Mutations in a minibinder against an ESAT-6-like protein

Target, an ESAT-6-like protein from Actinoplanes (possibly one domain of it): MANDGVLLVNFESLRGAGANIAKAISSLQQQLSDLERDSKRLVESWDGEAQAAYYARQEVWRSSANDLTNILQNIKSAVDQSADDYVNTEKQATARFQ

Starting binder, 86 residues: MSRRLLRAFRKQIEQALEILDLFQDDQAEVLARFEERKESDSSSSDDLEEYSRLVEKFIESVEDLKGKLRKILRFVERAIEEEEEE

Backbone model:
């Protein structure tokens, strides 16, 4: 059945993972920018249709990266709120000794 | 944490994993297209080599982030299962 100790460890694990994820997103965003910059030199000799198709793909990448950032910010907020709620519930339970 | 919050959390993690899969698949395809064109333009060989290294680093970073998200997903799924037994 449910284990209170395991649940507590899960919340602290989630909070730490959230911070690590934020760092990883920042790194991925920088790497994506570097890829976009370097690829421009490679596609400059392509015909107009191929070049336009590649840039359209980059726009999808940029939009998806923004979506990913928003999703992971929401995950961090949910983790922080859940951890705060758990602490408050534990304080209330400790104050009761019936 | 409420059951509703846990399920919303799981859905968001799954969406993030889908986006990361897209990054991997599309970057691999793009690199292959650049390599095809390398044979007709030898003057861009150094640029392609540098781009290839950036792609490799990007894919490694994506795999690392997917690993972190899968660990969180496992915790969330266990928490949902524990709530459903009550």
């Amino acid at each position: 059945m449910a284990n209170d100790g395991v649940l507590l460890v899960n919340f602290e694990s989630l909070r730490g993972a959230g911070a690590n994820i934020a760092k990883a997103i920042s790194s991925l965003q920088q790497q994506l920018s570097d890829l976009e910059r370097d690829s421009k030199r490679l596609v400059e000799s392509w015909d107009g249709e191929a070049q336009a198709a590649y840039y359209a793909r980059q726009e999808v990448w940029r939009s998806s990266a923004n979506d990913l950032t928003n999703i992971l910010q929401n995950i961090k907020s949910a983790v922080d709120q859940s951890a705060d709620d758990y602490v408050n519930t534990e304080k209330q339970a400790t104050a009761r000794f019936q | 944490m409420s059951r509703r919050l846990l399920r919303a959390f799981r859905k968001q993690i799954e969406q993030a994993l889908e986006i990361l899969d897209l990054f991997q698949d599309d970057q691999a395809e793009v690199l292959a297209r650049f390599e095809e064109r390398k044979e007709s333009d030898s003057s861009s060989s150094d640029d392609l080599e540098e781009y290839s290294r950036l792609v490799e680093k990007f894919i490694e970073s994506v795999e690392d982030l997917k690993g972190k998200l899968r660990k969180i997903l496992r915790f969330v799924e266990r928490a949902i299962e524990e709530e459903e037994e009550e």

The site ran along the target's helices, roughly from A17 to V43 and from A50 to V79, and took in W46 in the loop between them. The binder laid two helices against it. All structures and changes in binding below were computed, and none was measured. Each variant was made from the working design, the best one up to that point, and compared with it.

The first variant carried V62→A in binder helix 2, where the valine only grazed target L28. According to the prediction, the binder was no better or worse at holding the target. Alanine kept the same faint contact, so the valine's extra methyl groups probably contributed little. The starting binder remained the working design.

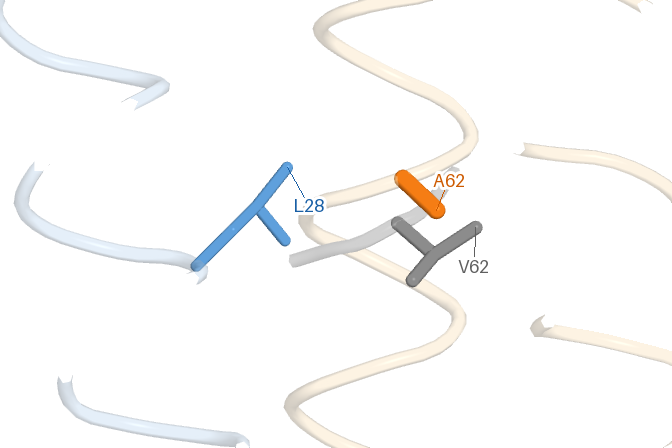
V62→A is shown beside target L28, with the old side chain gray, the new one orange and target residues blue. Throughout, dashed lines are the polar contacts of just the one model drawn; only those that persist from model to model count as bonds in the text.

F23→P replaced a helix 1 ring that lay against target W61, S64, A65 and L68. The variant was predicted to bind much less readily and was dropped. Proline reached only W61, and the binder shifted on the target, its F34 losing target L42 and V43. Proline lacks both the broad ring and the backbone NH that a helix uses for hydrogen bonding, so lost packing and a distorted helix could both have contributed.

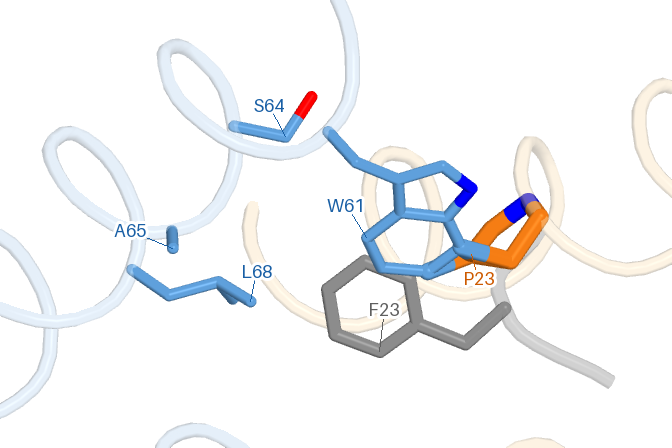
F23→P is shown with target W61, S64, A65 and L68.

D47→A, in helix 2, changed an aspartate that formed a salt bridge with target R41 and touched L42. Predicted association was on par with the working design, which stayed as it was. Alanine kept the L42 contact without the salt bridge, suggesting that the charge pair was worth little, as is common where water competes for both partners.

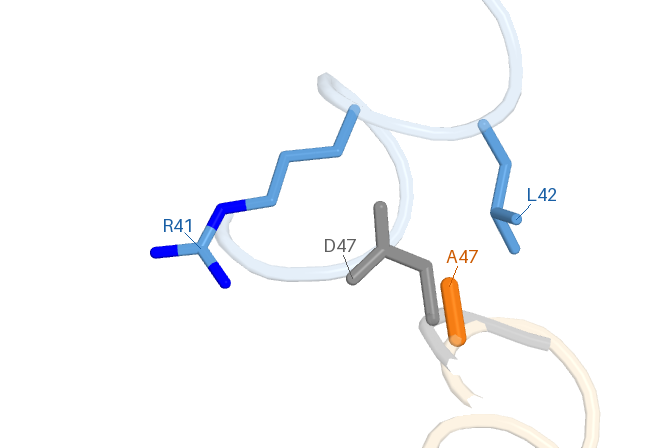
D47→A is shown with target R41 and L42.

F9→Y added a hydroxyl to a helix 1 ring that rested on target I75 and V79. In the prediction, the binder held the target about as well as before, and the mutation was not kept. Tyrosine lay against target A78 instead, apparently exchanging one small nonpolar surface for another.

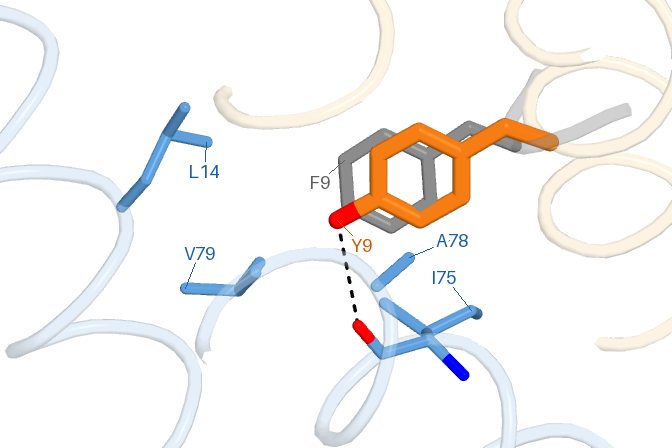
F9→Y is shown with target L14, I75, A78 and V79.

D41→E lengthened a residue in the binder's loop that had no consistent contact with the target. Computed binding was essentially unchanged, and so was the working design. Glutamate reached far enough to hydrogen-bond with target S45, but fixing a flexible side chain in place may have cost as much as the bond returned.

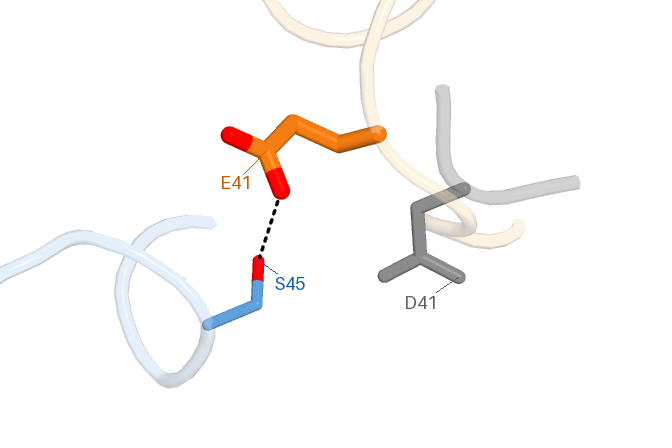
D41→E is shown with target S45.

L20→D changed a helix 1 leucine that sat against target L68. Association was predicted to be strongly disfavored relative to the working design, and the variant was discarded. The binder could not be placed reliably on the target, so no new contacts could be assigned. The likely cause was a carboxylate facing a hydrophobic surface, where it would give up water and find no partner.

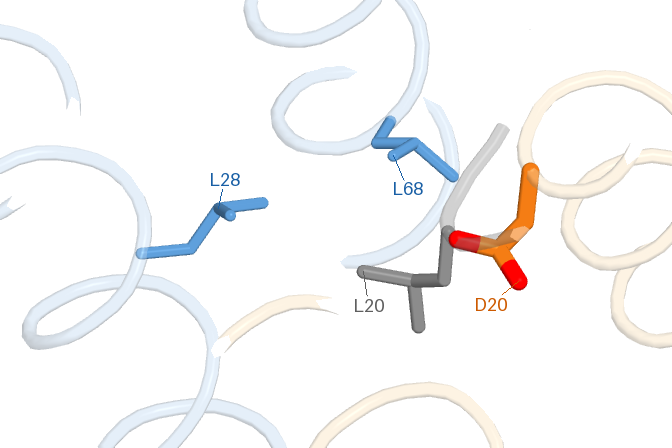
L20→D is shown with target L28 and L68.

E29→W, in helix 1, replaced the glutamate in a salt bridge with target R57. The prediction left the binder neither better nor worse at holding the target, so glutamate stayed. Tryptophan lay against the same arginine. Aromatic rings can interact well with a guanidinium group, so either one contact substituted for the other or neither mattered much.

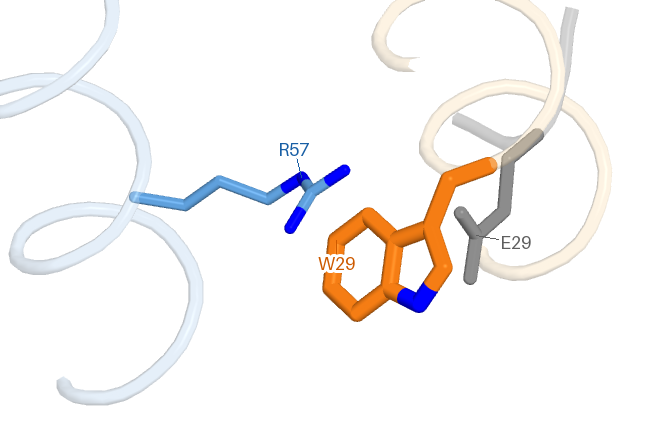
E29→W is shown with target R57.

Y51→D changed a helix 2 tyrosine that spanned target L35, D38, S39 and L42. The binder was now expected to bind far less readily, and the mutation was rejected. Aspartate retained only L42, while binder D26 and Q27 lost their contact with target W61. Uncovering the nonpolar patch probably did harm, and a negative charge near target D38 may have added to it.

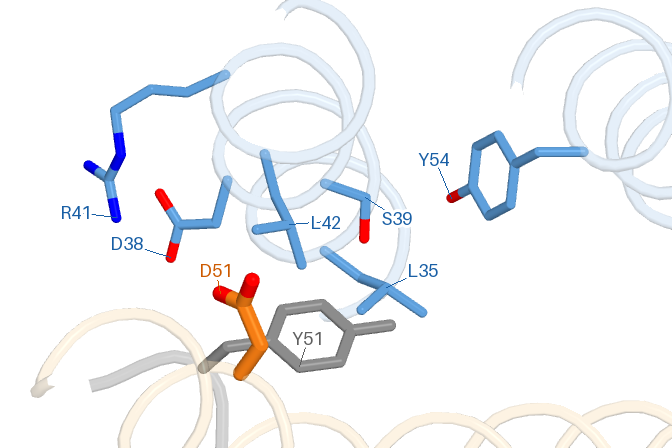
Y51→D is shown with target L35, D38, S39, R41, L42 and Y54.

A16→W was made in helix 1, where the alanine lightly brushed target L68, I71 and L72. Modelled association was heavily disfavored, and the working design kept alanine. Tryptophan touched all of those residues plus target I21 and I75, but contacts elsewhere disappeared: binder F34 with target L42, binder Y51 with target D38, and binder K68 with target N20. The ring probably wedged the helices apart, so its added contacts came at the expense of the overall fit.

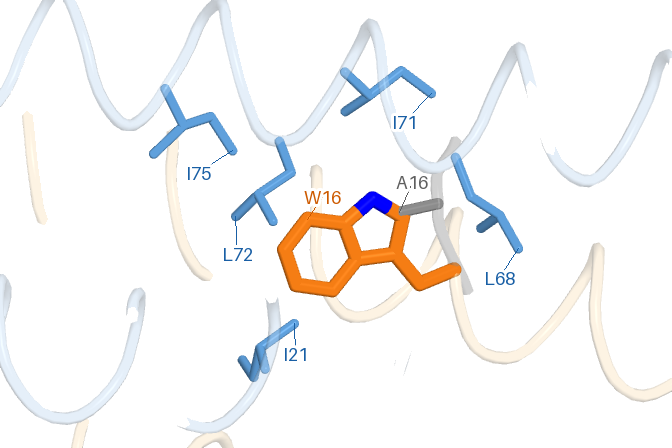
A16→W is shown with target I21, L68, I71, L72 and I75.

Q27→F replaced a helix 1 glutamine that leaned on target W61. According to the prediction, this made the binder better at holding the target, and the variant became the working design. Phenylalanine kept W61 and also reached target L35, bridging the target's two helices. An aromatic ring likely suited this hydrophobic space better than a polar amide, enough to outweigh the loss of binder V30's contact with target Y54 and binder F34's with target V43 and Y54.

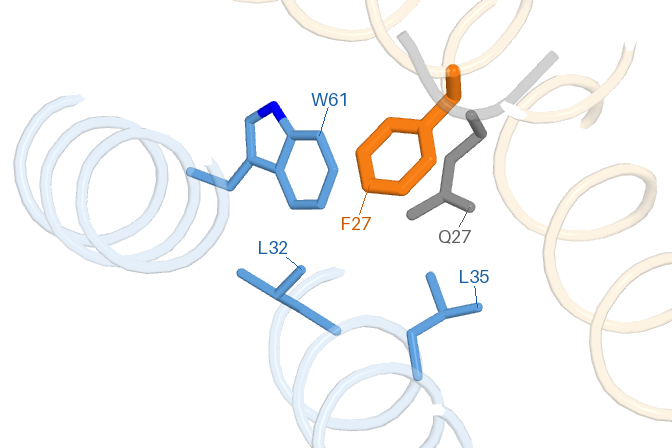
Q27→F is shown with target L32, L35 and W61.

L22→R, on the design now carrying F27, changed a helix 1 leucine that skimmed target R57, V60 and S64. The variant was predicted to bind as before and was not adopted. Arginine made no lasting contact with the target. The position probably lay at the rim, where a long charged side chain could turn toward water.

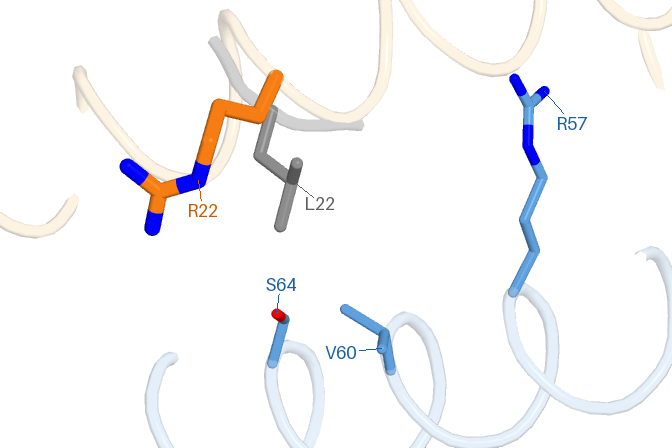
L22→R is shown with target R57, V60 and S64.

F27→Y added a hydroxyl to the ring lying between target L35 and W61. Computed association was level with the working design, so phenylalanine was retained. Tyrosine held both contacts and also touched target L32. The shared ring seemed to be what counted, with the hydroxyl bringing no net benefit.

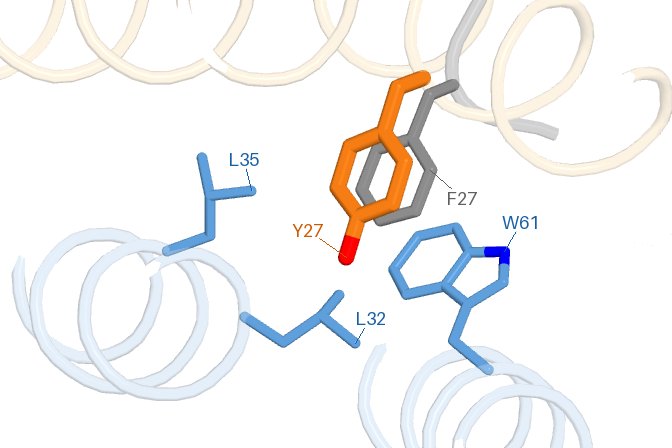
F27→Y is shown with target L32, L35 and W61.

K68→T, in helix 2, replaced a lysine that lay along target N20. The prediction gave the binder a better hold on the target, and this became the working design, carrying both F27 and T68. Threonine stayed against N20, formed a hydrogen bond to it and also contacted target A17. A short side chain with a hydroxyl and a methyl plausibly matched this amide and neighboring alanine better than flexible lysine did. Binder F27 also gained target L32, so some of the benefit may have come from a small resettling of the interface.

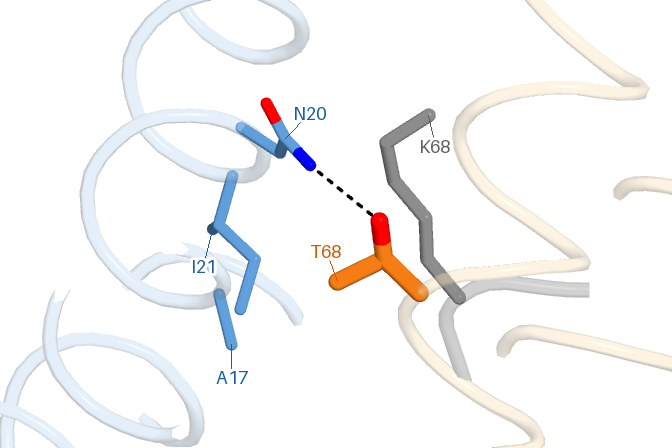
K68→T is shown with target A17, N20 and I21.

I72→L changed a helix 2 isoleucine that by then rested against target A17 and V79. Predicted binding stayed about the same, and isoleucine was kept. Leucine made the same contacts, suggesting that the spot accepted a nonpolar side chain of this size with either branching pattern.

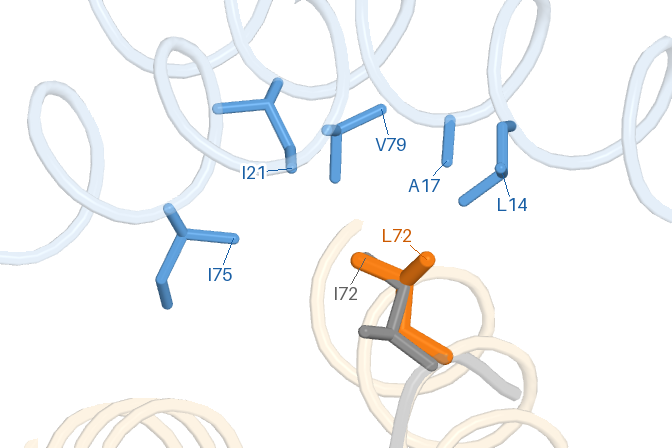
I72→L is shown with target L14, A17, I21, I75 and V79.

F9→L returned to the helix 1 phenylalanine, which in the working design touched target I75 and A78. Modelled association matched that design, and the mutation was not carried forward. Leucine covered the same residues. Together with the earlier tyrosine, this suggested that the position tolerated various bulky, largely nonpolar groups and did not need a ring.

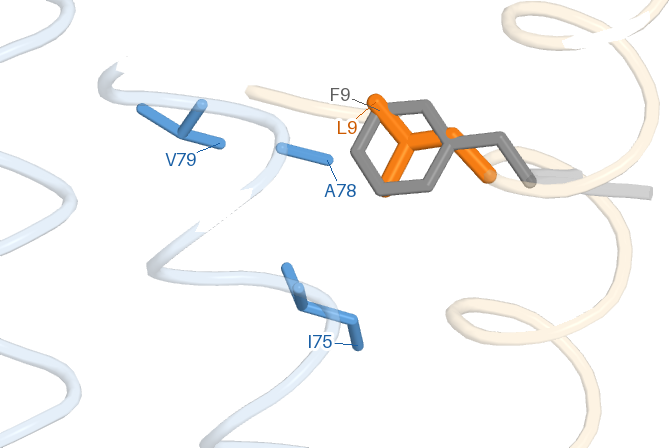
F9→L is shown with target I75, A78 and V79.

F75→Y changed a helix 2 ring that had touched target N10 and S13 in the starting complex but had no regular contact in the working design. The binder was predicted to hold the target equally well, so phenylalanine remained. Tyrosine only just reached N10, probably too peripheral a contact to matter.

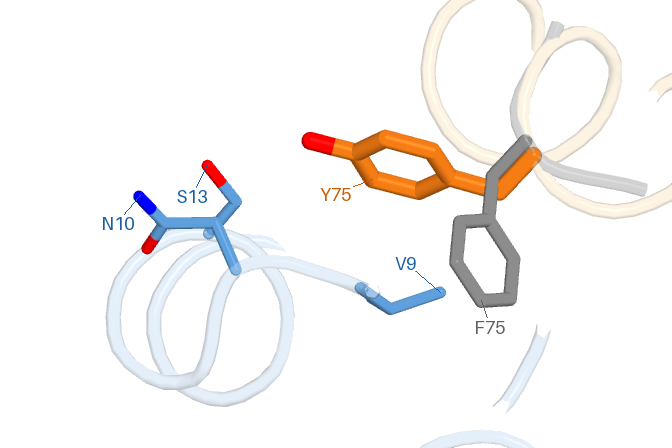
F75→Y is shown with target V9, N10 and S13.

D47→L revisited the helix 2 aspartate, still resting against target R41 in a salt bridge. The variant was expected to bind about as readily as before and was set aside. Leucine lay against target R41 and L42 without any charge pairing. As with alanine, the salt bridge appeared dispensable, and the larger nonpolar group added no clear advantage.

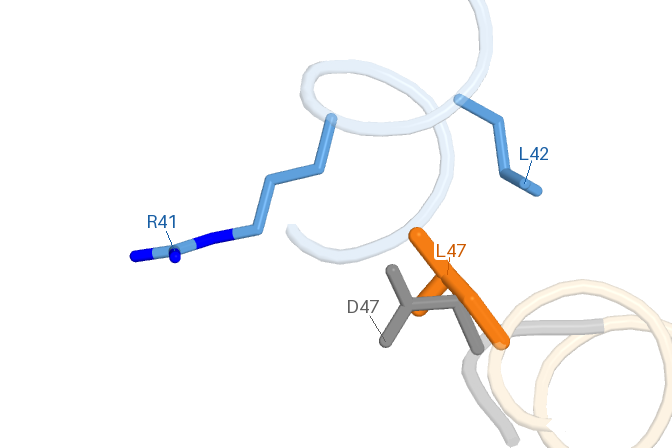
D47→L is shown with target R41 and L42.

L20→H changed the helix 1 leucine against target L68. Predicted association was strongly disfavored relative to the working design, and leucine was kept. Histidine still touched L68, though binder F27, V30 and F34 lost target L32, Y54 and S39, respectively, and other contacts formed. Those exchanges alone did not explain so large a drop. Taken with the aspartate result, it suggested that this position tolerated polar groups poorly, even ones able to reach L68.

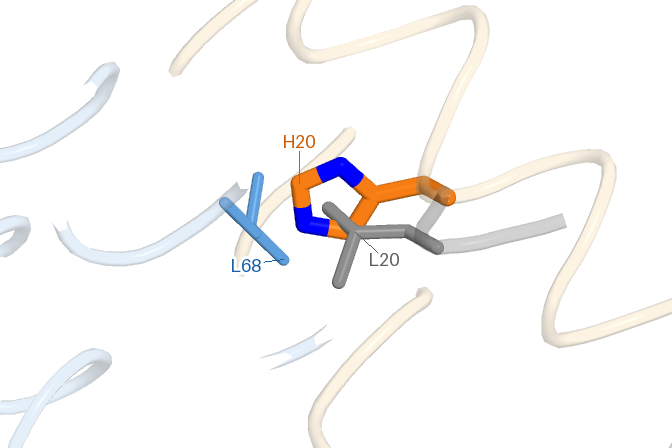
L20→H is shown with target L68.

The best design overall carried Q27→F and K68→T. It was predicted to bind far better than the starting binder, with a confidently modelled interface.

Final binder: MSRRLLRAFRKQIEQALEILDLFQDDFAEVLARFEERKESDSSSSDDLEEYSRLVEKFIESVEDLKGTLRKILRFVERAIEEEEEE

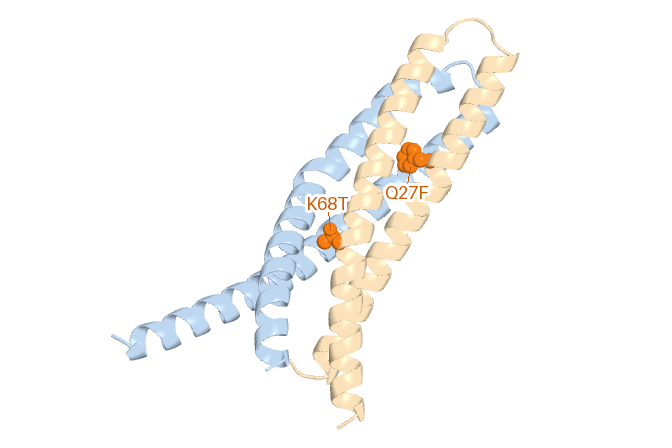
The final complex is shown with the target pale blue, the binder pale orange and the side chains at binder positions 27 and 68 as orange spheres.

The predictions favored a binder that covered the target's long hydrophobic face with closely fitting side chains. In binder helix 1, that meant leucine at 20 against target L68, phenylalanine at 23 over target W61, S64 and A65, and an aromatic ring, phenylalanine or tyrosine, at 27 between target L35 and W61. In helix 2, it meant tyrosine at 51 across target L35, D38, S39 and L42, and threonine at 68, hydrogen-bonding to target N20 beside A17. Binder F34, L54, F58 and L65 also lined the modelled interface, but were never mutated, so their importance remained untested.

The predictions disfavored polar or charged residues at binder position 20, proline at 23, aspartate at 51, and tryptophan at 16, where the small alanine seemed to let the helices sit close. They were largely indifferent to the substitutions tried at binder positions 9, 22, 41, 62, 72 and 75, and to giving up the salt bridges at 29 and 47. Extra contacts alone did not improve predicted binding, and the favored side chains were those whose size and polarity matched the target surface facing them.